# Recognition of a putative pre-16S rRNA nuclease by a helical minibinder

The target is a putative pre-16S rRNA nuclease, or possibly one domain of it. Its site combines a loop and neighboring strands with an adjacent helical surface, offering nonpolar patches bordered by charged side chains. The binder has 70 residues and approaches with two helices.

Target sequence: MVWLGVDLGNARVGLALSDPELTFAHPAGNIHVAGDYFFAIDEVLNVIEDEHVDHVIVGLPLQMDGTEGKSAKKARRWAANLEKRLQAESEDSDSTEYQIPQVSLIDERLTTVSAHRQLFEAHKASNKHRPVVDQQSAVVILQTALDRTREQ

Starting binder: HRSEEELEEELRRELIELAPRFAPHLRRYFERYGPRLSGEEARDALEINFGVFIQQLGLLVEDYERARRQ

Modelled complex:
């Protein structure tokens, strides 16, 4: 079972996956969206099923002062919709062993506390307009969540 | 508080556990995604994957240094 990281964007939704040992995140693709990332929910559900994901980590874009603006509220609605869809699939499966994947939001401001963040961000800036580089935010989101689990 | 010897042994143990996990992780990534990557994309993917690994090594060293200064 692996974890999935999700970076919700207006042009694309970035994905990251963990190894089964929950140690490292890697890029796992982009989903193109036509200005509304709610269109990505079906493809995310496919990834969850195909990759046997048991935790989904969604980036929460809080405002700089820590309050929720429109972007953060939309991300919460997206996560709630994903949870609803996962619940519905559980009911349709008729499986008593189906476990609904957890969906969690992570404050994207917390993804900047690593001591090696400067090297990582400098590389990202130098590689603008690259499809794999566009997935880097999802990698950072997921890796932050993996690191927190290991610290606890 | 742990002794300096205990802290050094813990860091060594953590490094020994962490490092062998990276090569299989990188292999799985490139076996899965590599055939669809251009040469430029493969270089970007390599740099991102190694960036994660180096960040994880750095966190272990920072934890050791923090504990030693206490």
């Amino acid at each position: 079972m692996v974890w999935l990281g999700v970076d919700l964007g207006n042009a694309r939704v970035g994905l990251a996956l963990s190894d089964p040992e929950l140690t490292f995140a890697h890029p796992a693709g982009n989903i193109h969206v036509a200005g509304d990332y709610f269109f990505a929910i079906d493809e995310v559900l496919n990834v969850i099923e195909d990759e046997h994901v048991d935790h989904v980590i969604v980036g929460l874009p809080l405002q700089m002062d820590g309050t929720e603006g429109k972007s953060a509220k939309k991300a919460r609605r997206w996560a709630a919709n994903l949870e609803k869809r996962l619940q519905a699939e559980s009911e349709d499966s008729d499986s008593t062993e189906y476990q609904i994947p957890q969906v969690s939001l992570i404050d994207e401001r917390l993804t900047t506390v690593s001591a090696h963040r400067q090297l990582f961000e400098a590389h990202k800036a130098s590689n603008k307009h690259r499809p794999v580089v566009d997935q880097q935010s999802a990698v950072v989101i997921l890796q932050t969540a993996l690191d927190r689990t290991r610290e606890q | 508080h742990r002794s300096e010897e205990e802290l050094e042994e813990e860091l060594r143990r953590e490094l020994i556990e962490l490092a062998p996990r990276f090569a299989p992780h990188l292999r799985r990534y490139f076996e899965r995604y590599g055939p669809r990557l251009s040469g430029e994309e493969a270089r970007d993917a390599l740099e991102i994957n190694f960036g994660v690994f180096i960040q994880q090594l750095g966190l272990l060293v920072e934890d050791y240094e923090r504990a030693r200064r206490q």

All structures and binding effects described here come from computational prediction, not from experiment.

## Trial 1

R21M, Y29M, Y33W and E40Y alter the starting binder. Arg21 hydrogen-bonds to target Thr23, both tyrosines rest on target His26, and Glu40 pairs with target Arg130. The variant is predicted to bind far more weakly and is dropped. It has no reliable pose, so the loss of polar partners is only a possible explanation.

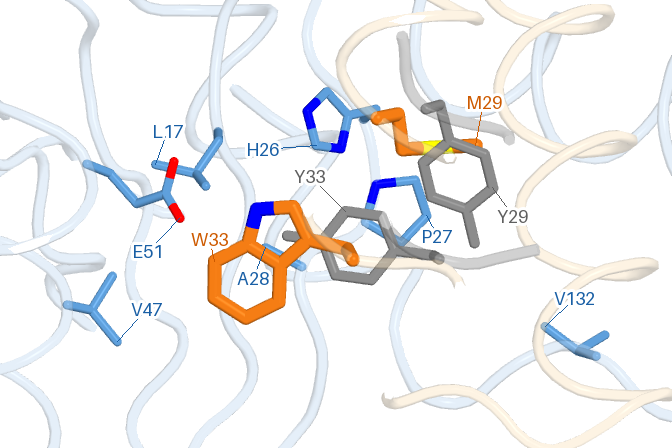
Y33W and Y29M near target His26, Pro27 and Ala28, with old side chains gray, new ones orange and target residues blue. The close-ups each come from a single predicted structure, whose polar contacts are dashed; the text follows the consensus of the predictions, so the two can differ.

## Trial 2

D44Y, I48Y, Q56H and L59R all fall on the second helix. Asp44 pairs with target Arg130, Ile48 meets a nonpolar patch including target Val132 and Val139, Gln56 hydrogen-bonds to target Asp147 and Arg150, and Leu59 grazes the surface. Predicted affinity is much lower. The placement is uncertain, though the bulky tyrosines may crowd the interface.

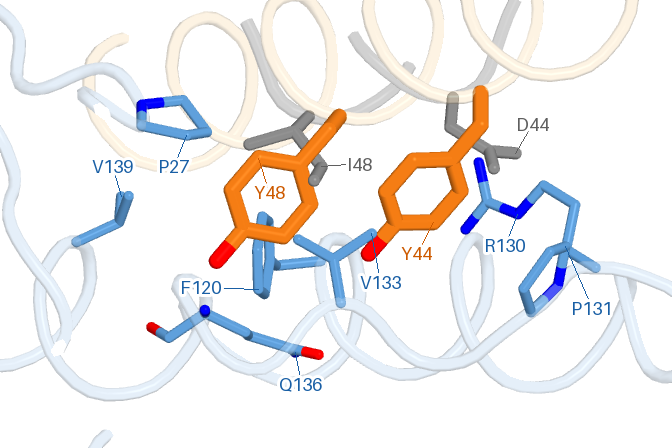
I48Y and D44Y beside target Pro27, Arg130, Val133 and Val139.

## Trial 3

F22M replaces a ring lying against target Phe24, while D44E lengthens the partner of target Arg130. The pair is predicted to be strongly deleterious. Both substitutions are chemically modest, and without a dependable pose neither can be singled out.

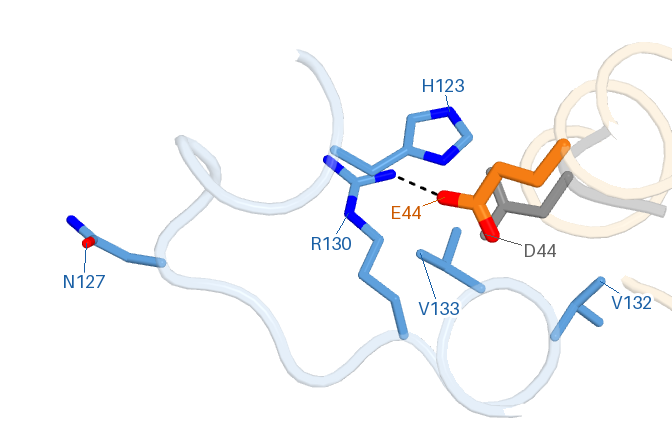
D44E near target Arg130, Val132 and Val133.

## Trial 4

H25G removes a ring touching target Asp19 and Phe24 through His26, and E40R reverses the charge facing target Arg130. A45G trims a residue skimming target Val132, and E47V removes a hydrogen bond to target His123. The variant scores far below the start, which remains the running best. No convincing pose emerges; charge repulsion and helix-weakening glycines could both contribute.

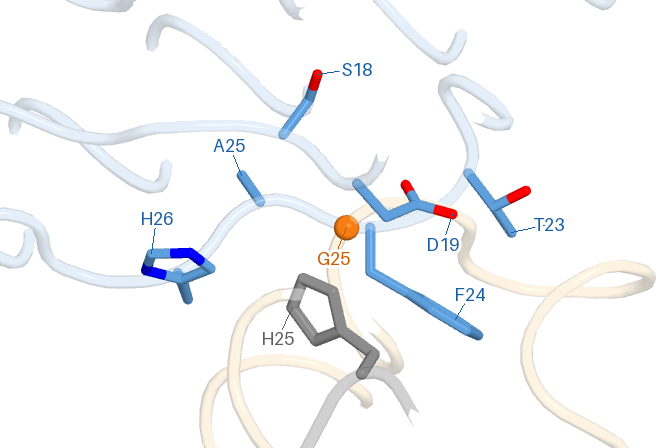
H25G near target Asp19, Phe24 and His26, with the variant laid onto the earlier design's pose.

## Trial 5

E41D shortens a side chain on target Pro131 and Val132. N49L replaces a residue only brushing target Ala25 through Pro27, and Q55R one resting on target His116. The variant is predicted to bind more tightly and becomes the running best.

Asp41 keeps its neighbors, Leu49 packs against target His26, and Arg55 forms a salt bridge with target Asp147. The added packing and charge pairing plausibly outweigh binder Glu47 losing its hold on target His123.

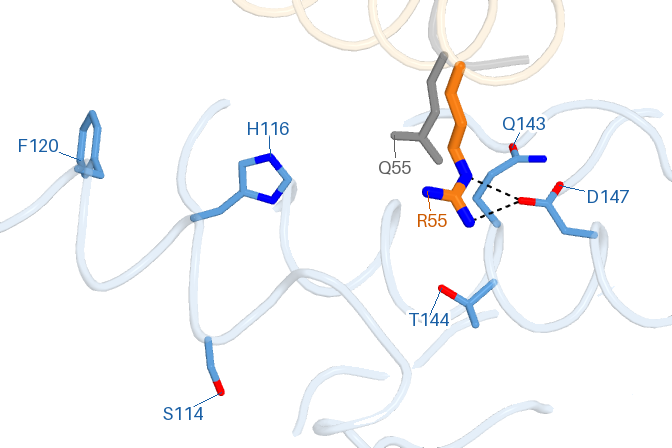
Q55R among target His116, Gln143 and Asp147.

## Trial 6

E4D, E5A and P20E change first-helix residues with no lasting target contact, and R32K changes the partner of target Glu51. This combination comes out ahead in the prediction, and all four substitutions are carried forward.

Lys32 preserves the salt bridge, and the other three stay off the interface. The contacts do not explain the gain, although removing a proline may steady the helix.

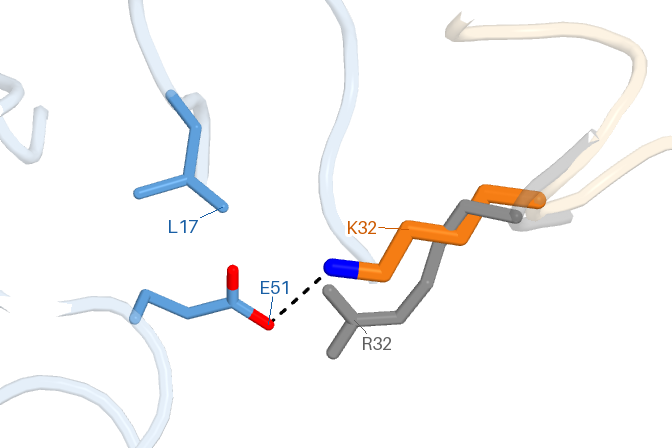
R32K beside target Leu17 and Glu51.

## Trial 7

Y33P replaces a ring on target His26 and Ala28. D41E and D44E lengthen acids lying along target Arg130 through Val133. The variant scores far below the running best.

Pro33 leaves the interface and may distort its helix. Glu44 still pairs with target Arg130, but binder Glu40 no longer does, and Glu41 loses target Pro131. Shorter acids may fit this surface better, though the proline confounds the comparison.

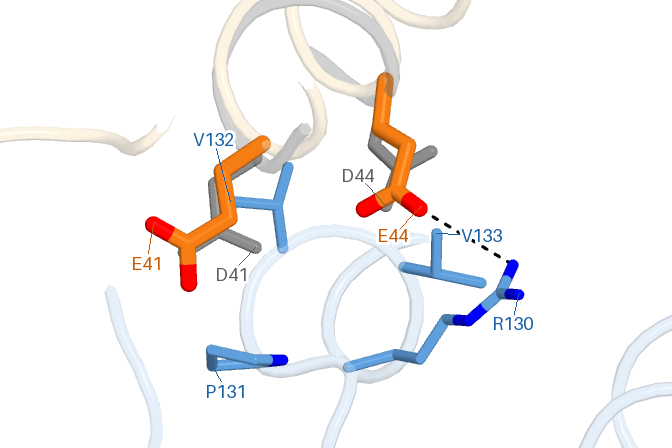
D44E and D41E against target Arg130, Pro131, Val132 and Val133.

## Trial 8

P24V replaces a proline without steady target contact. Q56N shortens a residue that touches target Phe24 and hydrogen-bonds to target Asp147. Predicted affinity is higher, making this the running best.

Asn56 retains the packing but not the hydrogen bond, and Val24 stays off the interface. Binder Arg28 now touches target Pro20 and pairs with target Glu21, perhaps because a more regular helix positions it better.

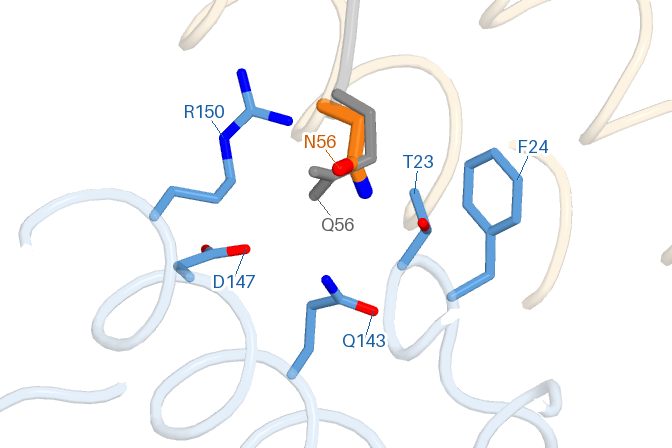
Q56N near target Phe24, Asp147 and Arg150.

## Trial 9

F22L changes a ring packed against target Phe24, and R28E reverses the charge paired with target Glu21. The variant is predicted to bind more weakly and is not kept.

Leu22 maintains its contact, whereas Glu28 disengages. An acid probably suits this acidic target loop poorly, although the smaller leucine may also carry a cost.

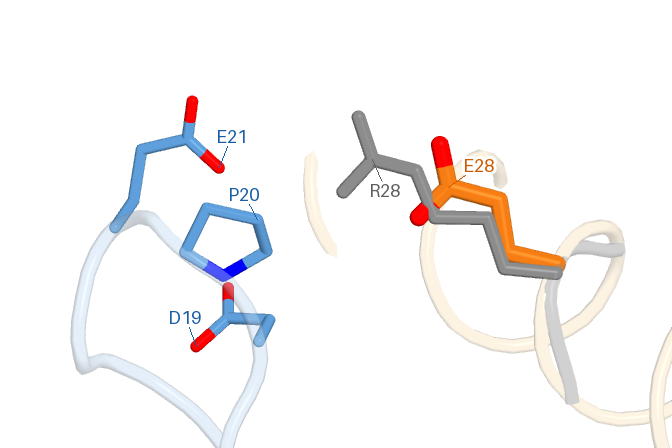
R28E opposite target Asp19, Pro20 and Glu21.

## Trial 10

Y29L replaces the ring spanning target His26 and Pro27. F53W enlarges a neighbor of target Phe24, and L46M lies away from the interface. The variant comes out far behind in the prediction.

Trp53 still meets target Phe24, but Leu29 misses target Pro27, and binder Tyr33 slips off target Ala28. Reduced coverage of the strand is a plausible cause.

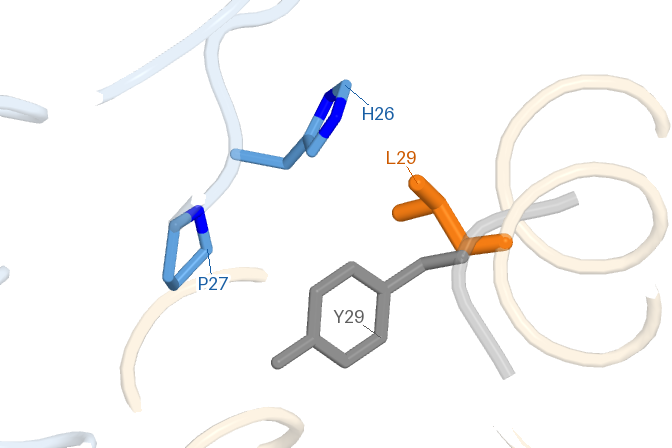
Y29L beside target His26 and Pro27.

## Trial 11

Y29H puts a smaller ring over target His26 and Pro27, E40A removes a partner of target Arg130, and F50M changes a residue with no sustained target contact. Predicted affinity is much lower.

His29 keeps both neighbors, while Ala40 touches nothing steadily. The lost salt bridge is the visible suspect, but Met50 could also disturb the binder's own packing.

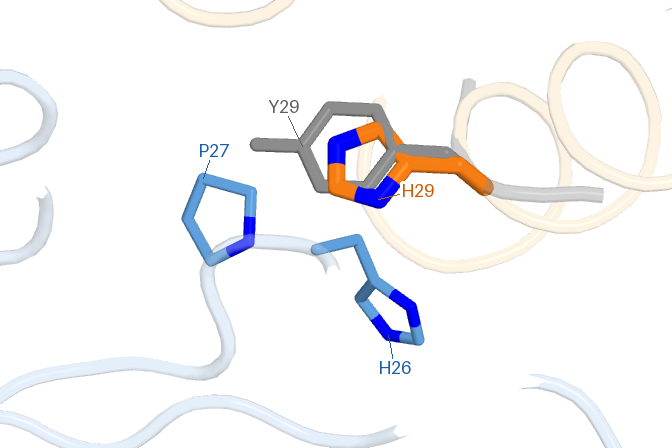
Y29H against target His26 and Pro27.

## Trial 12

R21K alters the hydrogen-bond donor to target Thr23, Y29Q the ring on target His26 and Pro27, and A45I a marginal neighbor of target Val132. R55L replaces the arginine bonded to target Thr144 and Asp147. The set is predicted to be strongly deleterious.

Ile45 packs on target Val132, Leu55 on target His116 and Leu119, and Lys21 on target Phe24. These contacts apparently cannot replace the lost polar bonds, including binder Lys32's bridge to target Glu51. Gln29 also misses target Pro27.

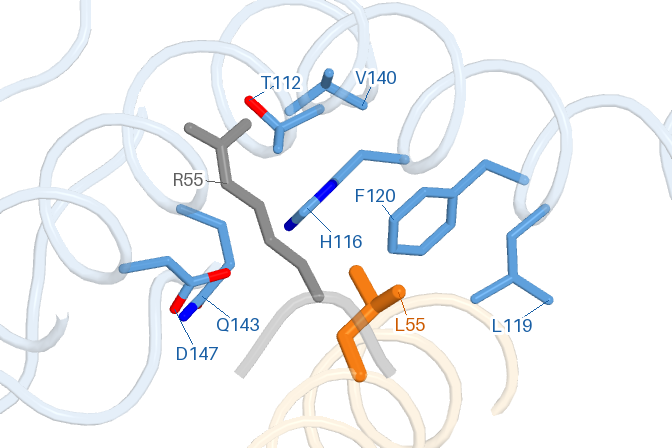
R55L among target His116, Leu119, Gln143 and Asp147.

## Trial 13

R28Q and E40I remove the charges paired with target Glu21 and Arg130. Y29N shrinks the residue on target His26 and Pro27, and F53Y adds a hydroxyl beside target Phe24. The variant scores far below the running best.

Tyr53 holds its contact, but Gln28 disengages and Asn29 retains only target His26. Ile40 settles against target Pro27, Val132 and Gln135, while binder Asp44 loses its bridge to target Arg130. The binder seems to shift at the expense of its charge pairs.

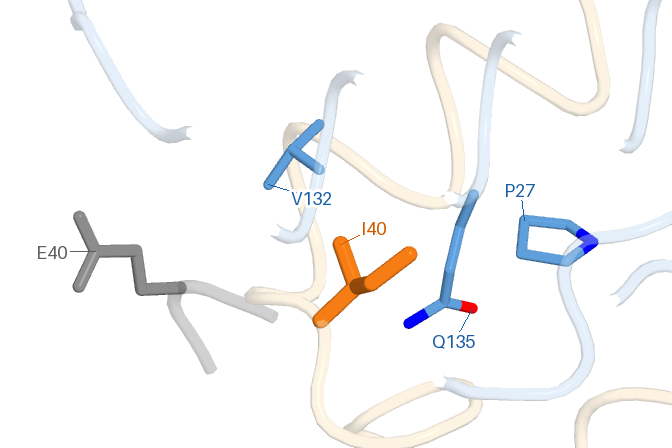
E40I near target Pro27, Val132 and Gln135, with the old binder laid onto the new pose.

## Trial 14

E40Q neutralizes a partner of target Arg130, and D41K reverses the charge on target Pro131 and Val132. The pair comes out behind in the prediction.

Gln40 merely grazes target His129, Lys41 leaves the surface, and binder Asp44 no longer pairs with target Arg130. This suggests that the binder's acids work as a cluster facing a basic loop.

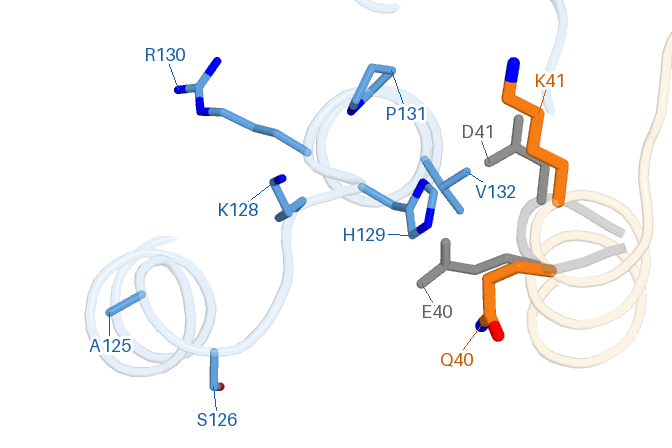
E40Q and D41K near target His129, Arg130, Pro131 and Val132.

## Trial 15

D44N neutralizes the other partner of target Arg130. V52N makes a residue on target Phe24 and Gln143 polar, and I54L lies outside the interface. The variant is predicted to bind far more weakly.

Asn52 hydrogen-bonds to target Gln143 and the backbone of target Ala25, but leaves target Phe24. Asn44 keeps only target Val133. The new hydrogen bonds probably fail to repay the lost salt bridge and nonpolar packing.

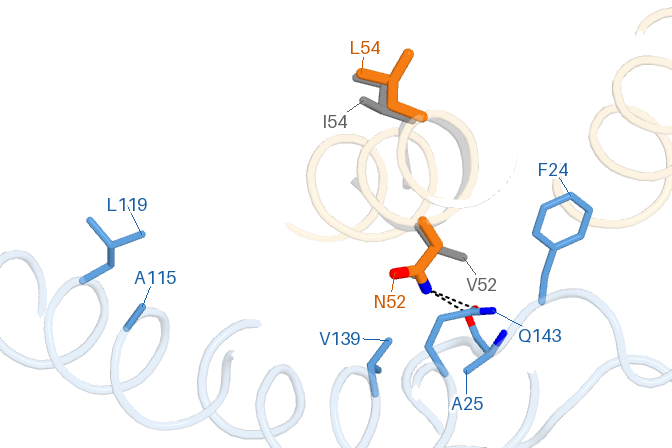
V52N and I54L with target Phe24, Ala25 and Gln143.

## Trial 16

L46Y enlarges a residue that has no steady target contact, and N56R lengthens one resting on target Phe24. The change is predicted to be roughly neutral, and the running best stands.

Tyr46 remains off the interface. Arg56 pairs with target Asp147 and hydrogen-bonds to the backbone of target Thr23, but sits close to target Arg150. Repulsion between the arginines may cancel the gain.

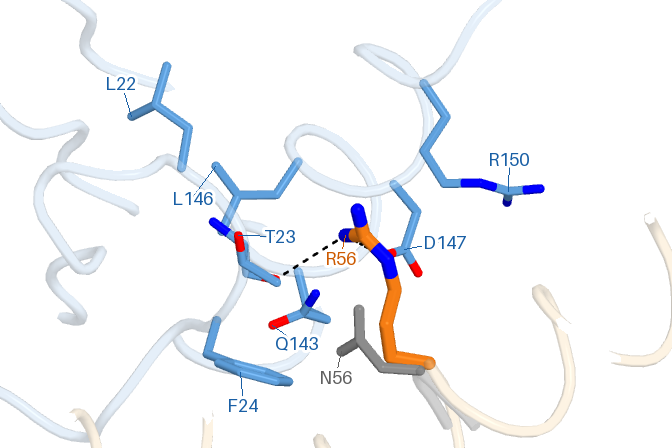
N56R among target Thr23, Phe24, Asp147 and Arg150.

## Trial 17

H25T replaces a ring on target Phe24 and His26, L49S shrinks another neighbor of target His26, and E47N changes a residue now clear of the target. Predicted affinity is much lower.

Thr25 touches target Asp19 and Phe24, while Ser49 and Asn47 make no lasting contact. The likely cost is leaving target His26 less covered.

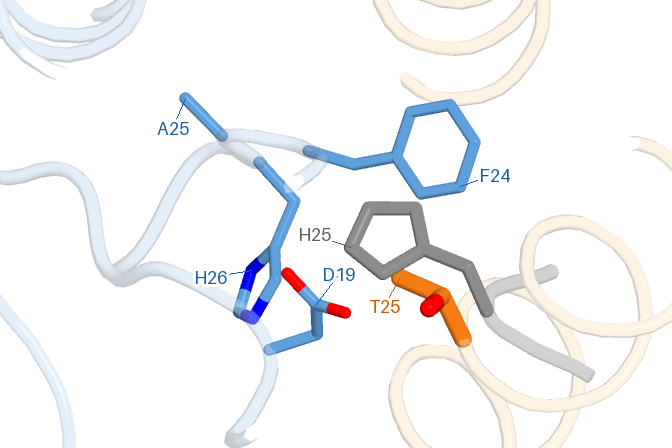
H25T beside target Asp19, Phe24 and His26.

## What the predictions favor

The best design is that of trial 8, carrying E4D, E5A, P20E, P24V, R32K, E41D, N49L, Q55R and Q56N. Its modelled interface is confident, and it is predicted to bind far more tightly than the start.

Final binder: HRSDAELEEELRRELIELAERFAVHLRRYFEKYGPRLSGEDARDALEILFGVFIRNLGLLVEDYERARRQ

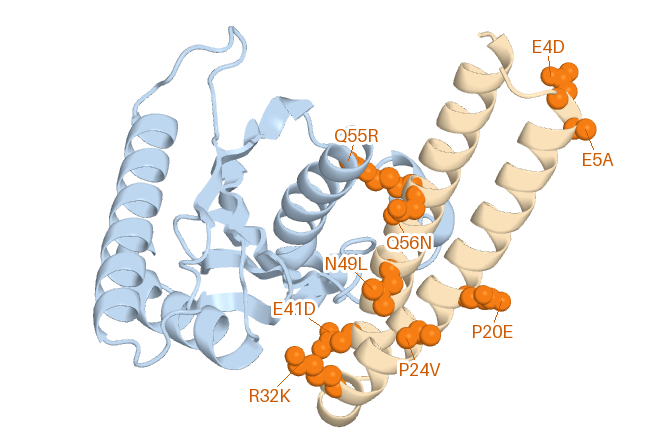
The final complex, with the target pale blue, the binder pale orange and side chains that differ from the start as orange spheres.

Because substitutions came in groups, individual preferences remain inferences. The predictions favor a largely nonpolar center: binder Leu18, Phe22, Val52 and Phe53 around target Phe24, and binder Ile48 against target Pro27, Val132 and Val139. Target His26 appears best covered by the binder rings of His25, Tyr29 and Tyr33, together with Leu49.

Around this center, the predictions favor complementary charge. Binder acids at 40, 41 and 44 face target Arg130 and its neighbors, while basic residues at 28, 32 and 55 meet target Glu21, Glu51 and Asp147. Binder Arg21 adds a hydrogen bond to target Thr23.

The changes to avoid are neutralizing or reversing these charges, shrinking the side chains over target His26, and making position 52 polar. An extra salt bridge may also bring no predicted gain when it lands beside a like charge.